User: One lysine on a helix of my target, an OsmC family protein, touches two aromatic rings, a glutamate and the backbone of a nanobody binder.

The target is: MKVSFKFDKDVGFVSDDGKKEIKFKNSIVGNDQYHSPTEMLLLAMGGCSSDDVLNILKKMRKEIRSYRCEVSGEKRDTDPKMLKYGEIHYIFEGDVDPESVKKAIDLSLEKYCSVSLTVKNAGIPVSSYYTINGKDYR

The starting nanobody is: EVQLVESGGGLVQPGGSLTLSCAASGFTISGLSMAWYRQAPGKKRELVAGVFHEGYSFYMDSVKGRFTISRDNAKNSVYLQMNSLRAEDTAVYYCAAEGLYLDDTTYWGQGTLVTVSS

Computed backbone of the complex, before any changes:
């Protein structure tokens, strides 16, 4: 796979590889309307894992009415300011039981999610918790 | 050539047991989800049971407690143990090899007939 982007004086970086457009921040332009590269890493972790989790639950015939995901992390204070940790919060509305959701998350984070496993293998802790119909589970 | 070949179907009386086998050739099942489906005459094909590549299995309510899916990655095979068979279990049973994601290719077997009749 290959991706590319160019500098843009108003945005920061804009993809130019003939795929769907993505715009992201750099420190030179400083446009806070766009996600930083570190925030894009968090989106990639959550997005990769969410794709696993939703497919696993669908294979198990669980009914999900709506879904969202929040991913958080913190940079260390010293250079290089790499991630200290990541946390993925899976948020469900629907007819799905906590045991099935936990299994889907465990399968994703241990076996399927290439992005999260790549981050974990770099020595960065990635934790998770989930919410079903407004109730939190860990 | 990619193939899934089911075997073990036949005629069995209500309350009886039967073991279905599915052997894969031309690919390795160890990284795939495996499932059994069935199709009764005049009905749509329906999921019966599945097993993820790491061995976690799940069952539809209609067969839970009576059927057991298992996999043997070394033999490149998946099995369905069917106990306490009922007339409504009569169907053609299909083995499927599935990727994790819905847009992945699914490979299907040709099917094996199970008839539950006195």

Model: That is target Lys59, with each chain numbered sequentially rather than by an antibody scheme. It lies in a mostly helical, lysine-rich site covered by the binder's CDR2 and CDR3. All structures and binding effects here are computed, not measured.

User: Binder Phe58 in CDR2 rests against target Lys59 and Met60. Is F58R an upgrade over the start?

Model: No, it is predicted to be a large downgrade. No reliable pose emerges, but a positive charge plausibly suits this basic, partly greasy patch poorly.

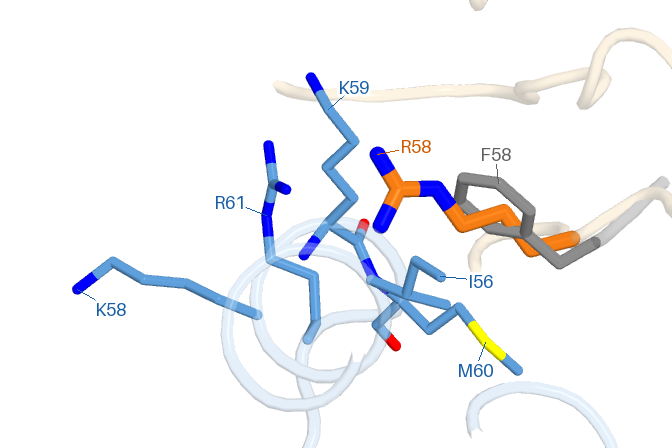
F58R overlaid on the earlier pose, with the old side chain gray, the new one orange, and target residues including Lys59 and Met60 blue. Throughout, dashed lines are the polar contacts of just the one model drawn; only those that persist from model to model count as bonds in the text.

User: Binder Phe52 in CDR2 contacts target Ile56, Lys59, Met60 and Leu107. Does F52T favour or disfavour binding?

Model: It strongly disfavours predicted binding. The mutant cannot be placed with confidence, and threonine is probably too small to cover this hydrophobic surface.

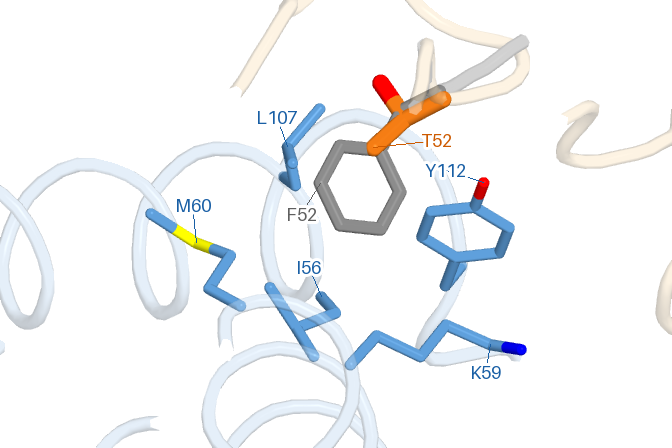
F52T overlaid on the earlier pose, near target Ile56, Lys59, Met60 and Leu107.

User: In CDR3, binder Leu102 lies against target Lys58 and makes a backbone hydrogen bond to target Asn55. Is L102E likely to strengthen binding?

Model: No, it is predicted to be neutral. Glutamate keeps both contacts and adds a salt bridge to Lys58, while binder Leu100 reaches target Asn55. The cost of shedding water may offset the new charge pair.

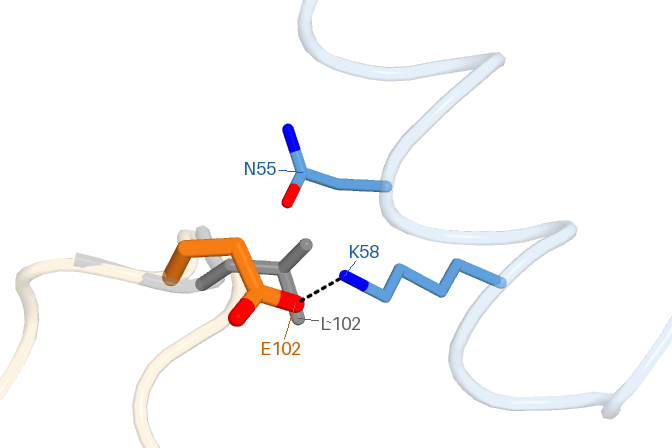
L102E beside target Asn55 and Lys58.

User: Is L102N, at that same leucine, an upgrade?

Model: No, the prediction is a sideways move. Asparagine only grazes target Asn55 and Lys58, and binder Leu100 again picks up Asn55. The leucine's contacts seem dispensable.

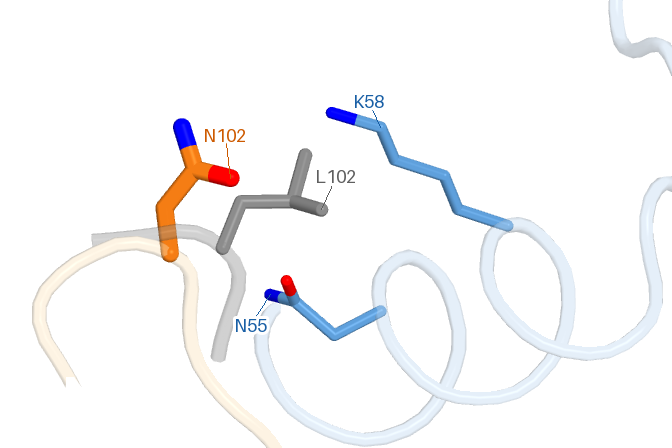
L102N beside target Asn55 and Lys58.

User: Binder Tyr101 in CDR3 touches target Asp51, Asp52 and Asn55, hydrogen bonding to Asp52. How does Y101T affect binding?

Model: It is expected to disfavour binding. The pose is uncertain, but threonine probably cannot reach the aspartates as tyrosine does.

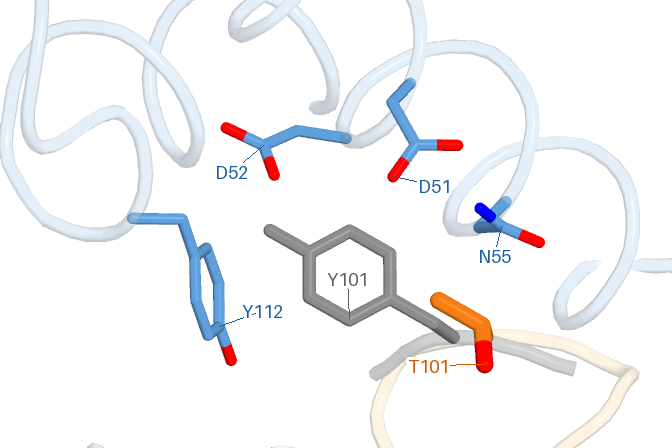
Y101T near target Asp51, Asp52 and Asn55.

User: Binder His53 in CDR2 sits against target Lys111 and Tyr112, with a hydrogen bond to the tyrosine. Is H53K likely to strengthen binding?

Model: No, predicted binding is much weaker, so the start remains the working design. There is no trustworthy pose to supply contacts that would explain the loss.

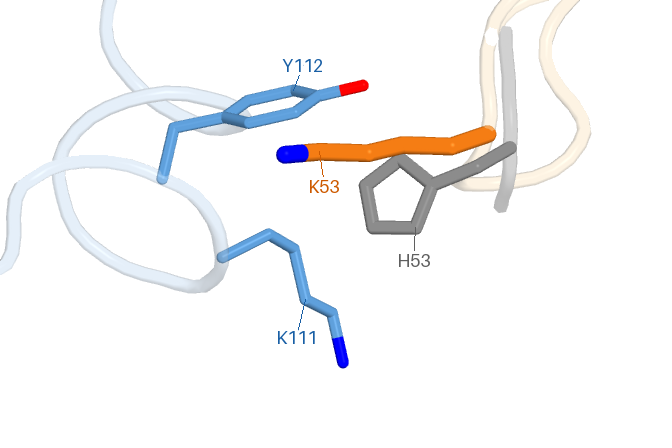
H53K overlaid on the earlier pose, beside target Lys111 and Tyr112.

User: Next along CDR2, binder Glu54 leans on target Leu107 and Lys111. Is E54D an upgrade?

Model: Yes, it is a predicted upgrade and joins the working design. Aspartate trades those contacts for a salt bridge with target Lys103. The shorter side chain apparently positions the same charge better.

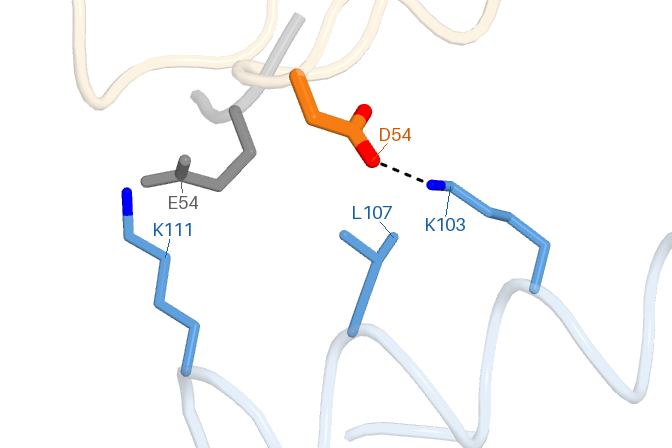
E54D among target Lys103, Leu107 and Lys111.

User: Binder His53 now touches target Lys111 and Tyr112 without the hydrogen bond. Does H53I favour binding?

Model: It favours binding in the model and is carried forward with E54D. Isoleucine keeps both contacts, and binder Asp54 gains one with target Leu107. A branched hydrocarbon may fit well against the tyrosine ring and the lysine's carbon chain.

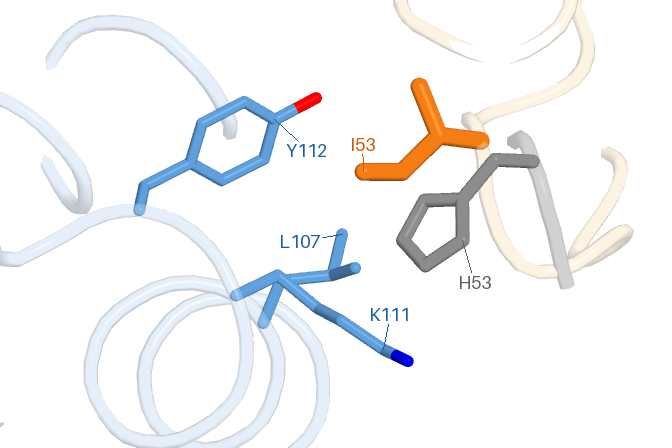
H53I near target Leu107, Lys111 and Tyr112.

User: Back at binder Phe58, over target Lys59 and Met60, is F58M likely to strengthen binding?

Model: No, it is predicted to weaken it greatly. Methionine touches the same two residues, which suggests that hydrophobic contact alone is insufficient and the flat, rigid ring matters.

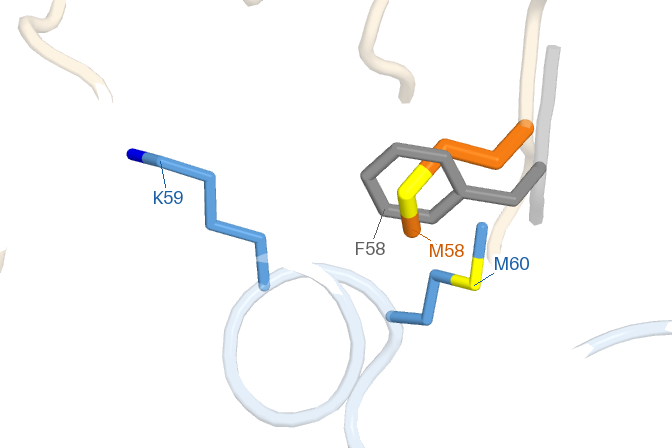
F58M against target Lys59 and Met60.

User: Binder Leu102 still meets target Asn55 and Lys58. Is L102D an upgrade over the working design?

Model: No, it is computed to be a sideways move. Aspartate forms a salt bridge with Lys58 but gives up the packing and the backbone hydrogen bond, apparently an even exchange.

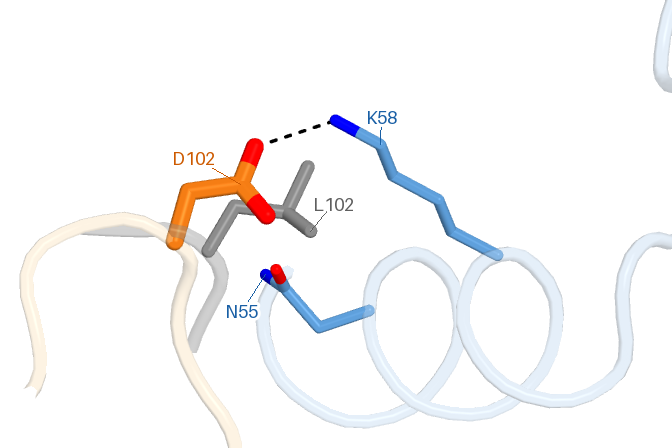
L102D beside target Asn55 and Lys58.

User: Binder Ile53 contacts target Lys111 and Tyr112, while binder Leu100 in CDR3 nestles among target Asp52, Asn55, Ile56 and Tyr112. Does I53L+L100Y favour or disfavour binding?

Model: The pair is predicted to disfavour it strongly. Leu53 loses target Lys111. Tyr100 loses target Asn55 and hydrogen bonds to target Asp52, while binder Tyr101 loses its own bond to that aspartate. The larger ring may disturb its neighbour, but neither mutation can be blamed alone.

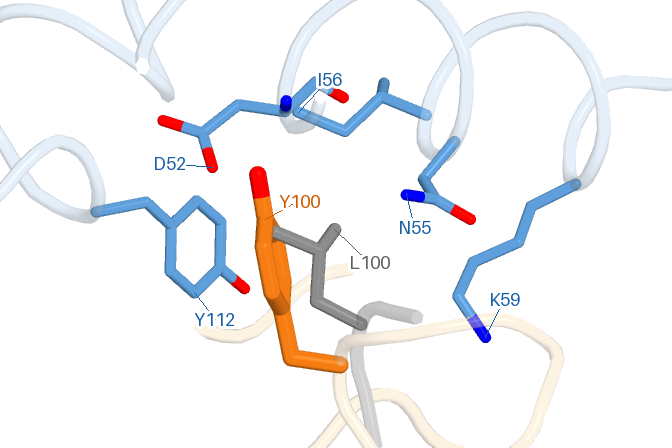
L100Y among target Asp52, Asn55, Ile56 and Tyr112.

User: I53K+L102D replaces the binder's isoleucine on target Lys111 and Tyr112 and its leucine by target Asn55 and Lys58. Is stronger binding likely?

Model: No, the expected effect is neutral. Lys53 keeps both contacts and hydrogen bonds to the backbone of target Lys111, while Asp102 pairs with target Lys58. Since L102D alone looks neutral, lysine seems tolerated here, unlike in the H53K mutant. Having Asp54 beside it in the binder may make the difference.

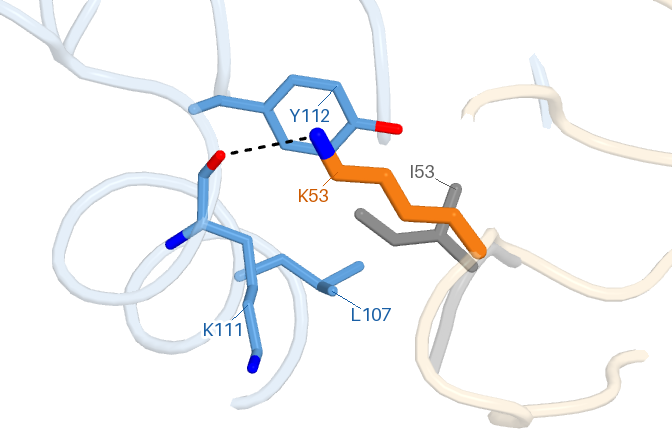
I53K near target Leu107, Lys111 and Tyr112.

User: Binder Asp104 in CDR3 has no lasting contact with the target. Is D104E an upgrade?

Model: No, it is modelled as a sideways move. Glutamate makes no consistent contact either and keeps the charge, so presumably little changes.

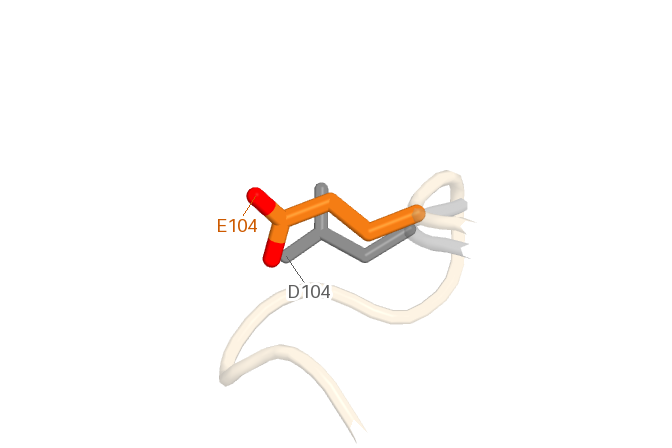
D104E, with no target residue close enough to draw.

User: Binder Asp54 pairs with target Lys103 and touches Leu107, and binder Tyr101 meets target Asp51, Asp52 and Asn55. What does D54L+Y101R do to binding?

Model: It heavily disfavours predicted binding. Leu54 touches target Leu107 and Lys111 but lacks the salt bridge. Arg101 forms salt bridges with both target aspartates and loses Asn55. The cost could come from removing the Lys103 pairing, the tyrosine ring or both.

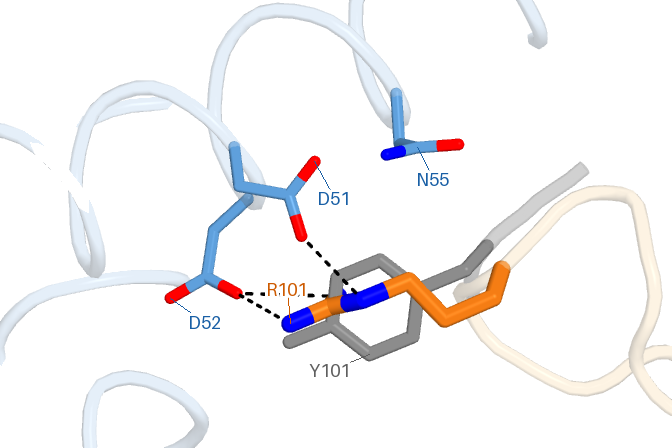
Y101R near target Asp51, Asp52 and Asn55.

User: Binder Ser33 in CDR1 only brushes target Lys59 and Tyr112, and binder Thr105 in CDR3 has no stable target contact. Is S33I+T105P likely to strengthen binding?

Model: Yes, the predicted gain is large, and both mutations enter the working design. Ile33 packs against target Lys59, while Pro105 stays off the interface. Binder Tyr101 loses target Asn55, and binder Leu102 loses both Asn55 and Lys58. Isoleucine may help enclose Lys59 and proline may stiffen CDR3, but their contributions cannot be separated.

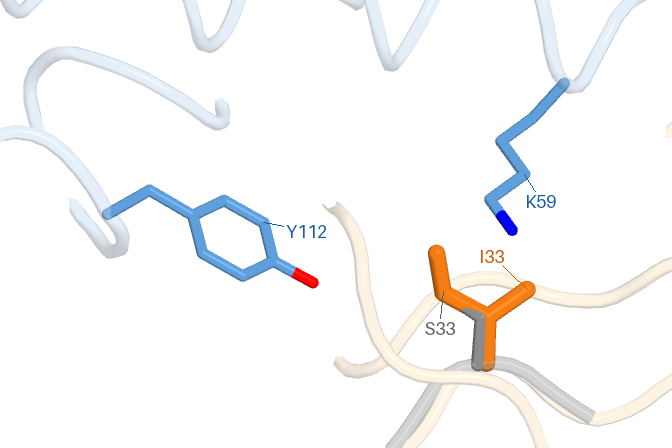
S33I beside target Lys59 and Tyr112.

User: In this working design, binder Asp104 still lacks a regular partner on the target. Is D104E an upgrade here?

Model: No, predicted binding is about the same, so aspartate stays. Glu104 finds no partner itself. Binder Leu102 gains a backbone hydrogen bond to target Lys59, and binder Asp103 a salt bridge to target Lys58, but these seem to add little.

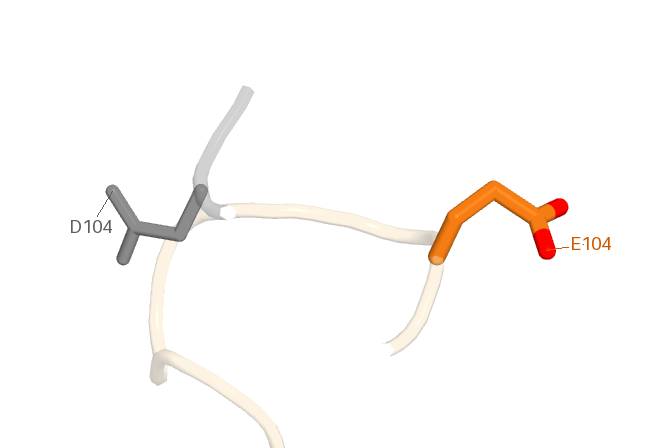
D104E with the old binder overlaid on the new pose and no target residue close enough to draw.

User: Which design comes out best overall?

Model: The one carrying S33I+H53I+E54D+T105P, which has a confidently modelled interface and is predicted to bind far better than the start.

Its sequence is: EVQLVESGGGLVQPGGSLTLSCAASGFTISGLIMAWYRQAPGKKRELVAGVFIDGYSFYMDSVKGRFTISRDNAKNSVYLQMNSLRAEDTAVYYCAAEGLYLDDPTYWGQGTLVTVSS

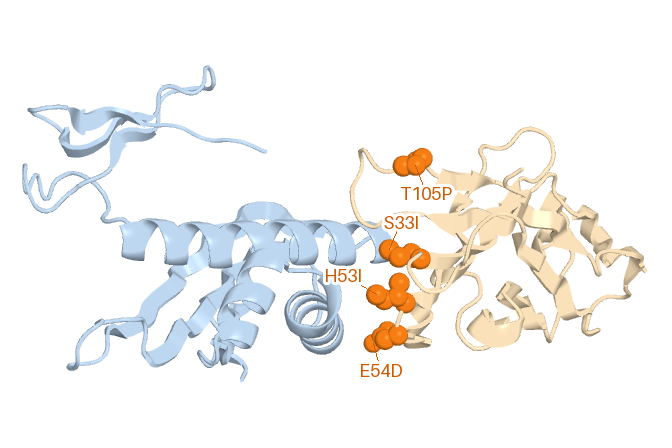
The whole final complex, with the target pale blue, the binder pale orange and the side chains that differ from the start as orange spheres.

User: What does this target want from a binder?

Model: The predictions favour surrounding target Lys59 and its hydrophobic neighbours. Binder Phe52 and Phe58 supply aromatic rings, Glu98 a salt bridge and Gly99 a backbone hydrogen bond. Ile33 adds packing there, though its benefit is seen only together with Pro105.

Around that centre, they favour isoleucine at binder position 53 against target Lys111 and Tyr112, a short acid at 54 for target Lys103, and tyrosine at 101 for target Asp52. Leucine is the safer choice at binder position 100, although the evidence comes from a double mutant.

Binder positions 102 and 104 tolerate the substitutions tried, and extra salt bridges to target Lys58 bring no predicted gain. Above all, the predictions argue against giving up the binder's rings at 52, 58 and 101, even for a side chain that keeps the same neighbours or adds charge pairs.